# Mutating a nanobody against a barstar-like domain

The target is a barstar (barnase inhibitor) domain-containing protein from a Bacteroidales bacterium, possibly just one domain of it.

Target: MIFEIRREILGCELQNYDKRKTRFVFIGPDLTDKHSLLKIISDELGFPDYFGFNWDALDECLRDLHWLTENYVVFVINEKNRILSKEPIGQKNVFFSCLNDASDFWDNINDALESRALLSDLVFDVYYVED

Starting nanobody: QVQLQESGGGLVQPGGSLRLSCAASGRFPGRYTTSWFRQAPGKEREFVATAMWGFDFQFYADSVQGRFTVSRDNAKNTVYLQMNSLKPEDTAVYYCAIILMDNRGKYTYYWGQGTQVTVSS

This is the structural model for those sequences.
Amino acid sequence: MIFEIRREILGCELQNYDKRKTRFVFIGPDLTDKHSLLKIISDELGFPDYFGFNWDALDECLRDLHWLTENYVVFVINEKNRILSKEPIGQKNVFFSCLNDASDFWDNINDALESRALLSDLVFDVYYVED
Amino acid sequence: QVQLQESGGGLVQPGGSLRLSCAASGRFPGRYTTSWFRQAPGKEREFVATAMWGFDFQFYADSVQGRFTVSRDNAKNTVYLQMNSLKPEDTAVYYCAIILMDNRGKYTYYWGQGTQVTVSS
């Protein structure tokens, strides 16, 4: 699910997650280029060695995640307008589309497939930190 | 009820340092965050810094990034704001706040009385 949240409130929300069952990915303005951003996400989420370091590969991996044992993936996006500062503005929008599309995919995983049982209980939450 | 007491404010020259303390007393239920805010004369109260409970992560306002550091002493139930390289623009009343979320998602702020910081050239 996608959330917009104030900095002083975020800690209340994150304390509700079991840290042993949750992968947190913190993204901030220190991630100035595409490769650095994709590297952090790949490392934090344990992407396979065949990860191609491009947006299509990110989209594919975020819809897979079968290698994770955790039940929760939580992205925290701080100062979204200042990330990828060395990249064209359109790259930033592609990144946000990847996150939002992944969240929608996992929110609907059991509805979008012809299944009689839950296919996954994975939760993919994205927090956009305001101000 | 939770009670908060800020201390450590004062008068300092530009480039100087101060360390603010926020001592919490009383009982506070469940999970919470502690944050620092400030209010300059004629301006709205603004966010300064927060430490995330159980995480090794902090947020800072742009205006204080790299100059201020938030820390905690759990044994004393006290949160600190180390302020370095102070500027006249940092002059304000500094407030400590505890933020709680209820089971309906409503946030409640508990405020201290504030401590004055004056940076004068």

The site centres on the target's helical stretch from R7 to N16. Around it lie strand residues F24, F26, N78 and V129, loop residues R6, K19 and E79, and helical R82. The nanobody meets this surface with its CDR loops and part of its framework. Numbering runs sequentially along each chain, rather than following an antibody scheme.

Every structure and effect on binding here is computed by a structure prediction model, not measured. Each mutant is compared with the parent, the best design up to that point.

## T50Q

The binder's T50, in CDR2, only grazes target R7. With glutamine there, the mutant is far inferior by the score. The model cannot place it confidently, so there are no new contacts to inspect. Possibly the longer side chain has too little room.

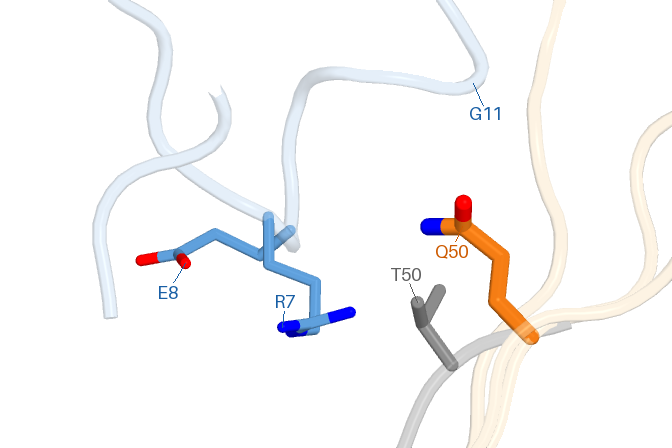
T50Q beside target R7, E8 and G11, with the old side chain gray, the new one orange and target residues blue. The close-ups each come from a single predicted structure, whose polar contacts are dashed; a bond that most other predictions lack is treated as absent in the text.

## Y107W

In CDR3, Y107 rests against target I9 and C12 and hydrogen-bonds to E13. The tryptophan mutant is inferior by the score. W107 touches the same residues but lacks the hydrogen bond. Binder I99 gains contact with target C12, while CDR1 loses contacts with target Q15 and the E8 backbone. The larger ring may nudge the nanobody out of register with the helix.

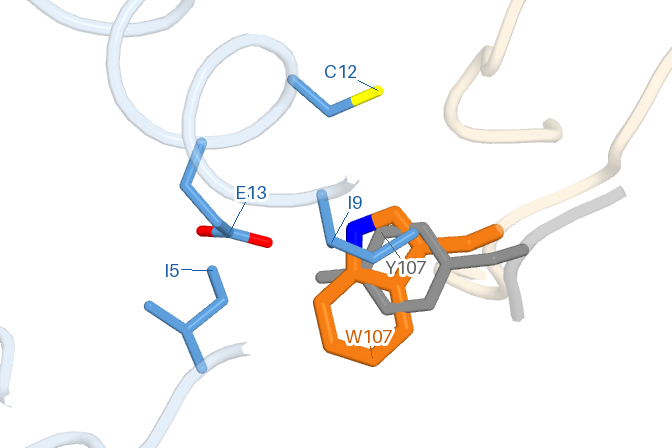
Y107W with target I5, I9, C12 and E13.

## W53Y

W53 in CDR2 has no lasting contact with the target. By the score, changing it to tyrosine leaves the design about level, and the parent stays. Y53 makes no lasting contact either, which probably explains the indifference.

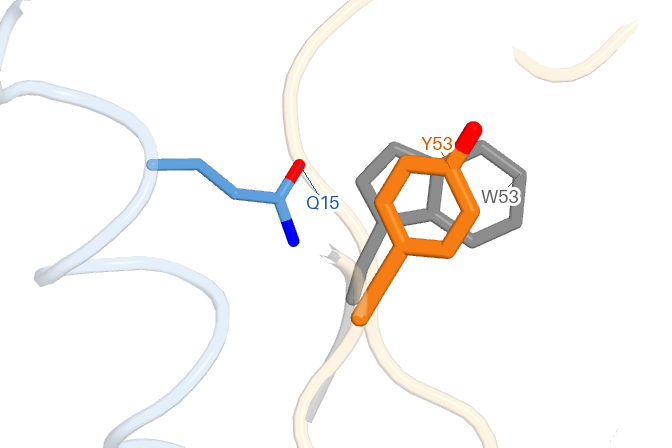
W53Y with target Q15.

## M52L

M52 in CDR2 lies against target L10, G11 and L14. Leucine proves superior by the score, and this mutant becomes the parent. L52 keeps L10 and exchanges the other contacts for target F26. A branched, less flexible side chain may fit better in this hydrophobic patch between helix and strand.

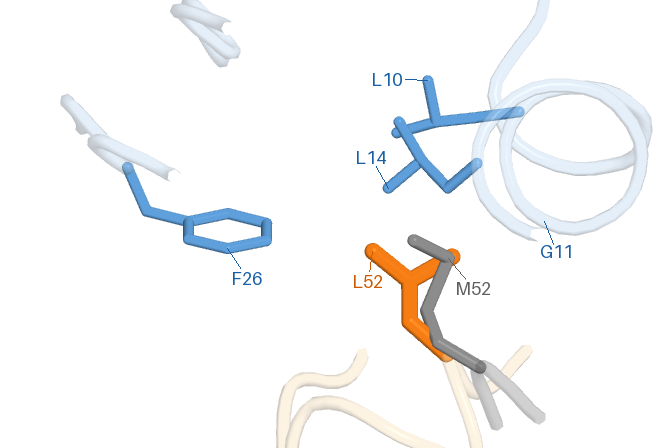
M52L with target L10, G11, L14 and F26.

## T33N

T33 in CDR1 hydrogen-bonds to the backbone of target E8 and packs against G11 and C12. The asparagine mutant is inferior by the score. N33 bonds instead to target Q15 and the G11 backbone, while binder R31 rearranges at Q15 and lets go of target N16. The new hydrogen bonds apparently do not repay what is lost.

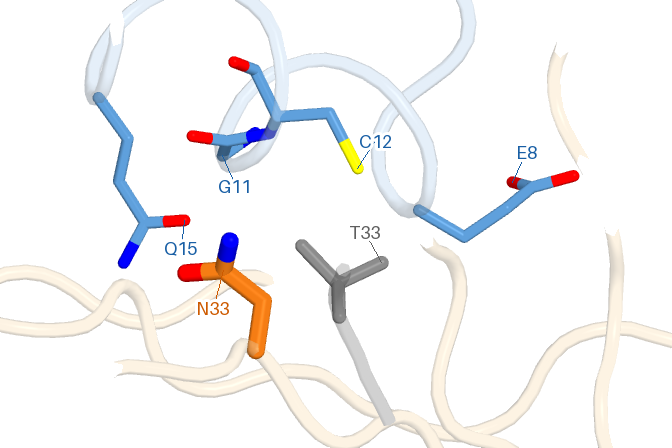
T33N with target E8, G11, C12 and Q15.

## T33P

Proline now replaces the same threonine, the partner of target E8, G11 and C12. By the score, the result is inferior. P33 keeps the packing but cannot donate a hydrogen bond, and binder R31 and Y32 lose their links to target N16 and Q15, respectively. Both replacements give up the E8 backbone bond, suggesting that threonine's hydroxyl helps seat CDR1.

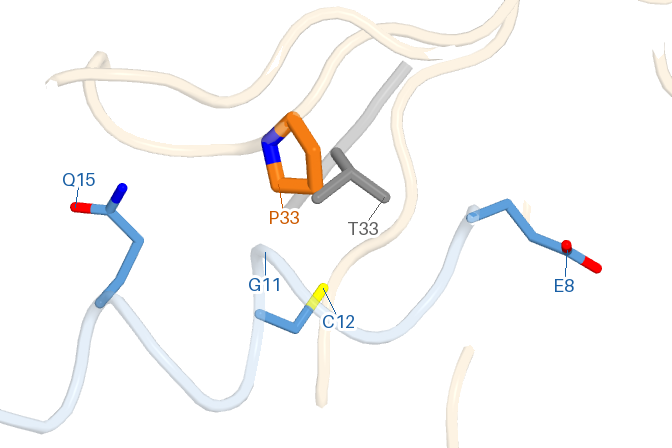
T33P with target E8, G11, C12 and Q15.

## L52V and G54F

In CDR2, L52 touches target L10 and F26, and G54 makes a backbone hydrogen bond to target K19. The double mutant is inferior by the score. V52 reaches only target G11. F54 keeps the backbone bond and spreads over target G11, L14, Q15 and K19, while binder Y32 loses its bond to Q15. Lost packing at 52 or crowding at 54 could be responsible; the pair does not separate them.

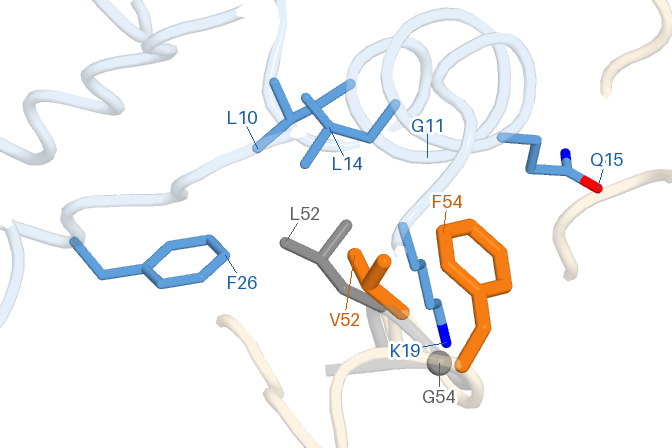
L52V and G54F with target L10, G11, L14, Q15, K19 and F26.

## F59L

F59 in CDR2 covers target R7, L10, N78 and V129. Leucine is comparable by the score and is not carried forward. L59 retains only R7 and N78, so the ring's additional reach seems to add little.

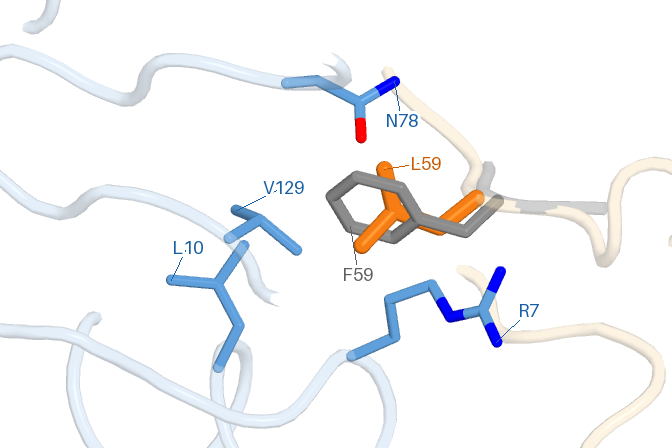
F59L with target R7, L10, N78 and V129.

## Y32F and Y109L

Y32 in CDR1 makes a backbone hydrogen bond to target Q15. In the parent, Y109 of CDR3 hydrogen-bonds to target R6 and E8 and leans on E8 and I9. Together the mutations give a design far inferior by the score, with no dependable binding pose. Y109L is the likelier cause, since leucine cannot make those side-chain bonds whereas phenylalanine keeps its backbone, but neither mutation is tested alone.

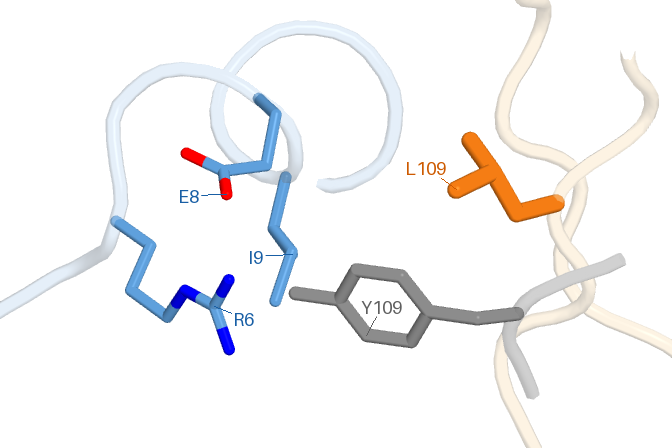
Y109L with target R6, E8 and I9.

## Y32H

Here Y32, with its backbone bond to target Q15, alone becomes histidine. The score is essentially unchanged, and the parent is kept. H32 preserves the bond, as expected for a main-chain contact. This tolerance supports, without proving, the suspicion about Y109L.

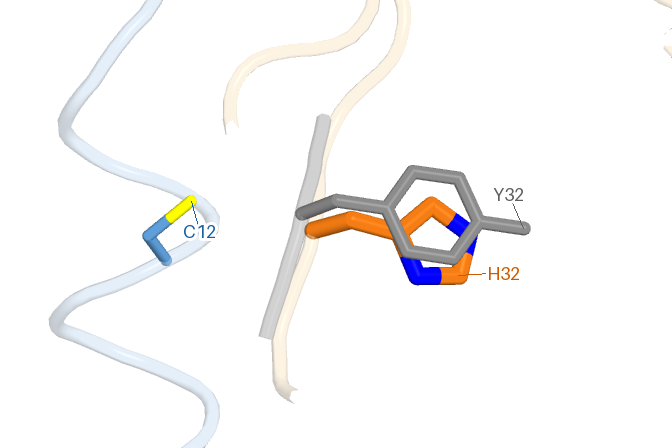
Y32H with target C12.

## F28I and F57Y

F28 in CDR1 makes no steady contact with the target, while F57 in CDR2 packs against target F26. This mutant is superior by the score, so both mutations pass into the parent. I28 still stays clear and Y57 still meets F26. These contacts do not explain the gain, and neither mutation can be credited alone.

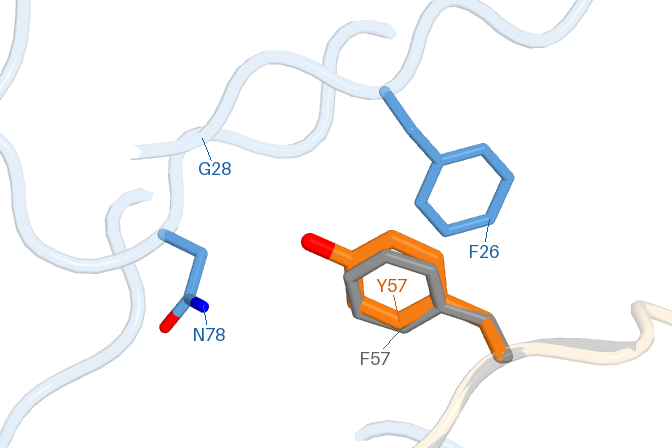
F57Y with target F26, G28 and N78.

## R31T and F55V

R31 in CDR1 packs against target Q15 and N16, hydrogen-bonding to N16 and the Q15 backbone. F55 in CDR2 touches target L14, K19, F24 and F26. Changing both is inferior by the score. T31 merely touches target C12 and Q15, and V55 keeps only F24 and F26. Binder T33 and I99 also lose target E8, and G54 loses K19. Shorter side chains probably loosen the fit, though their shares are unknown.

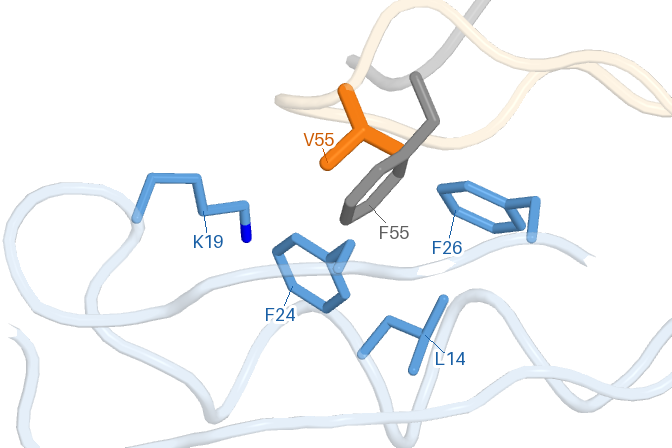
F55V with target L14, K19, F24 and F26.

## M101Q

M101 in CDR3 rests on target C12. Glutamine comes out about even by the score, so methionine stays. Q101 keeps C12 and adds a hydrogen bond to target E13. That bond may do little more than replace bonds to water.

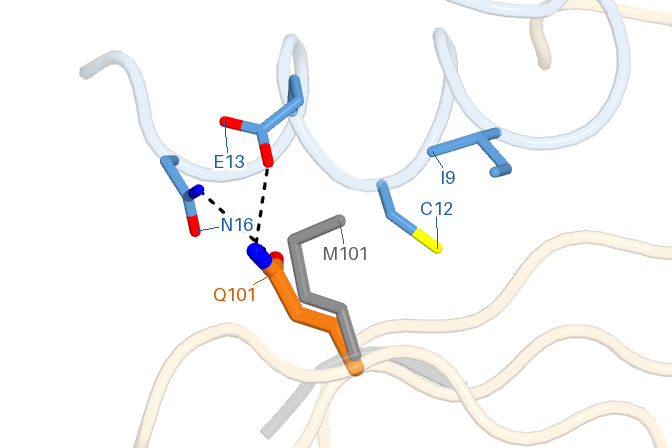
M101Q with target I9, C12, E13 and N16.

## G54D

G54 in CDR2 meets target K19 through a backbone hydrogen bond. The aspartate mutant is superior by the score and takes over as parent. In place of that bond, D54 packs against K19 and forms a salt bridge with it. Charge pairing is the likely benefit, something the earlier phenylalanine could not offer.

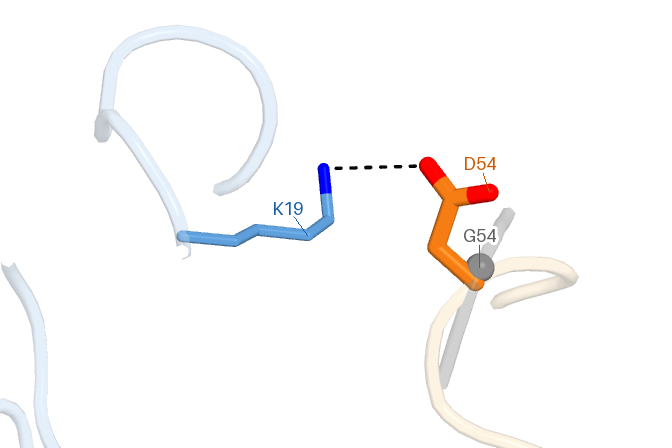
G54D with target K19.

## F55Y and Y57D

F55 touches target L14, K19, F24 and F26. Y57 lies against target F26 and, in this parent, hydrogen-bonds to N78. By the score, this CDR2 double mutant is far inferior, and the model finds no reliable pose. A hydroxyl at 55 and a charge replacing the ring at 57 could each suit the hydrophobic patch poorly.

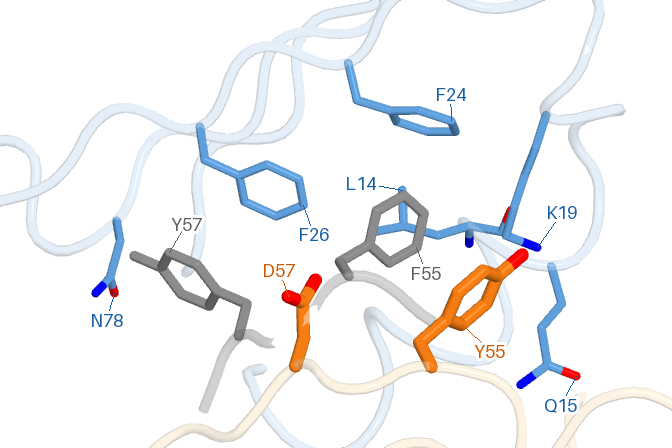
F55Y and Y57D laid onto the parent's pose, with target L14, Q15, K19, F24, F26 and N78.

## The resulting design

The best design carries F28I, M52L, G54D and F57Y. It is far superior to the start by the score, and its interface is predicted with confidence.

Final nanobody: QVQLQESGGGLVQPGGSLRLSCAASGRIPGRYTTSWFRQAPGKEREFVATALWDFDYQFYADSVQGRFTVSRDNAKNTVYLQMNSLKPEDTAVYYCAIILMDNRGKYTYYWGQGTQVTVSS

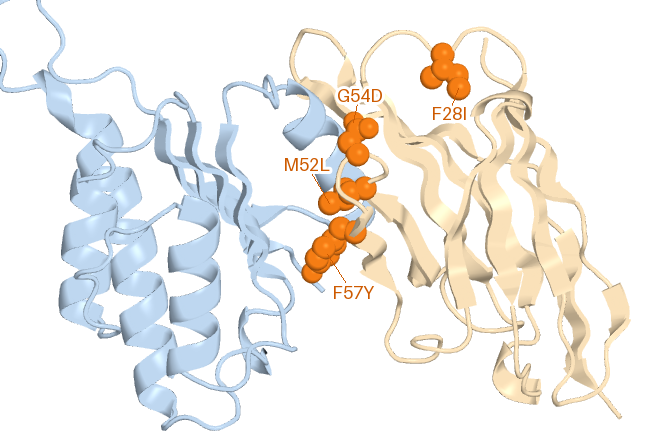
The final complex, with the target pale blue, the binder pale orange and side chains that differ from the start as orange spheres.

## What this target wants

The predictions favor hydrophobic CDR2 side chains over target L10, L14, F24 and F26: leucine at 52, phenylalanine at 55 and an aromatic ring at 57. Beside them, they favor aspartate at 54 to pair with target K19.

Along the target helix, they favor precise hydrogen bonding: binder T33 to the E8 backbone, Y107 to E13, Y109 to R6 and E8, and R31 to Q15 and N16. The evidence for positions 31, 55, 57 and 109 comes only from double mutants. Framework F37, F47 and D62 also contact the target but remain untested.

Binder positions 32, 53, 59 and 101 tolerate at least one substitution without predicted gain. The predictions argue against glutamine at 50, asparagine or proline at 33, tryptophan at 107, and paired changes that shorten or add polarity to the hydrophobic CDR2 residues.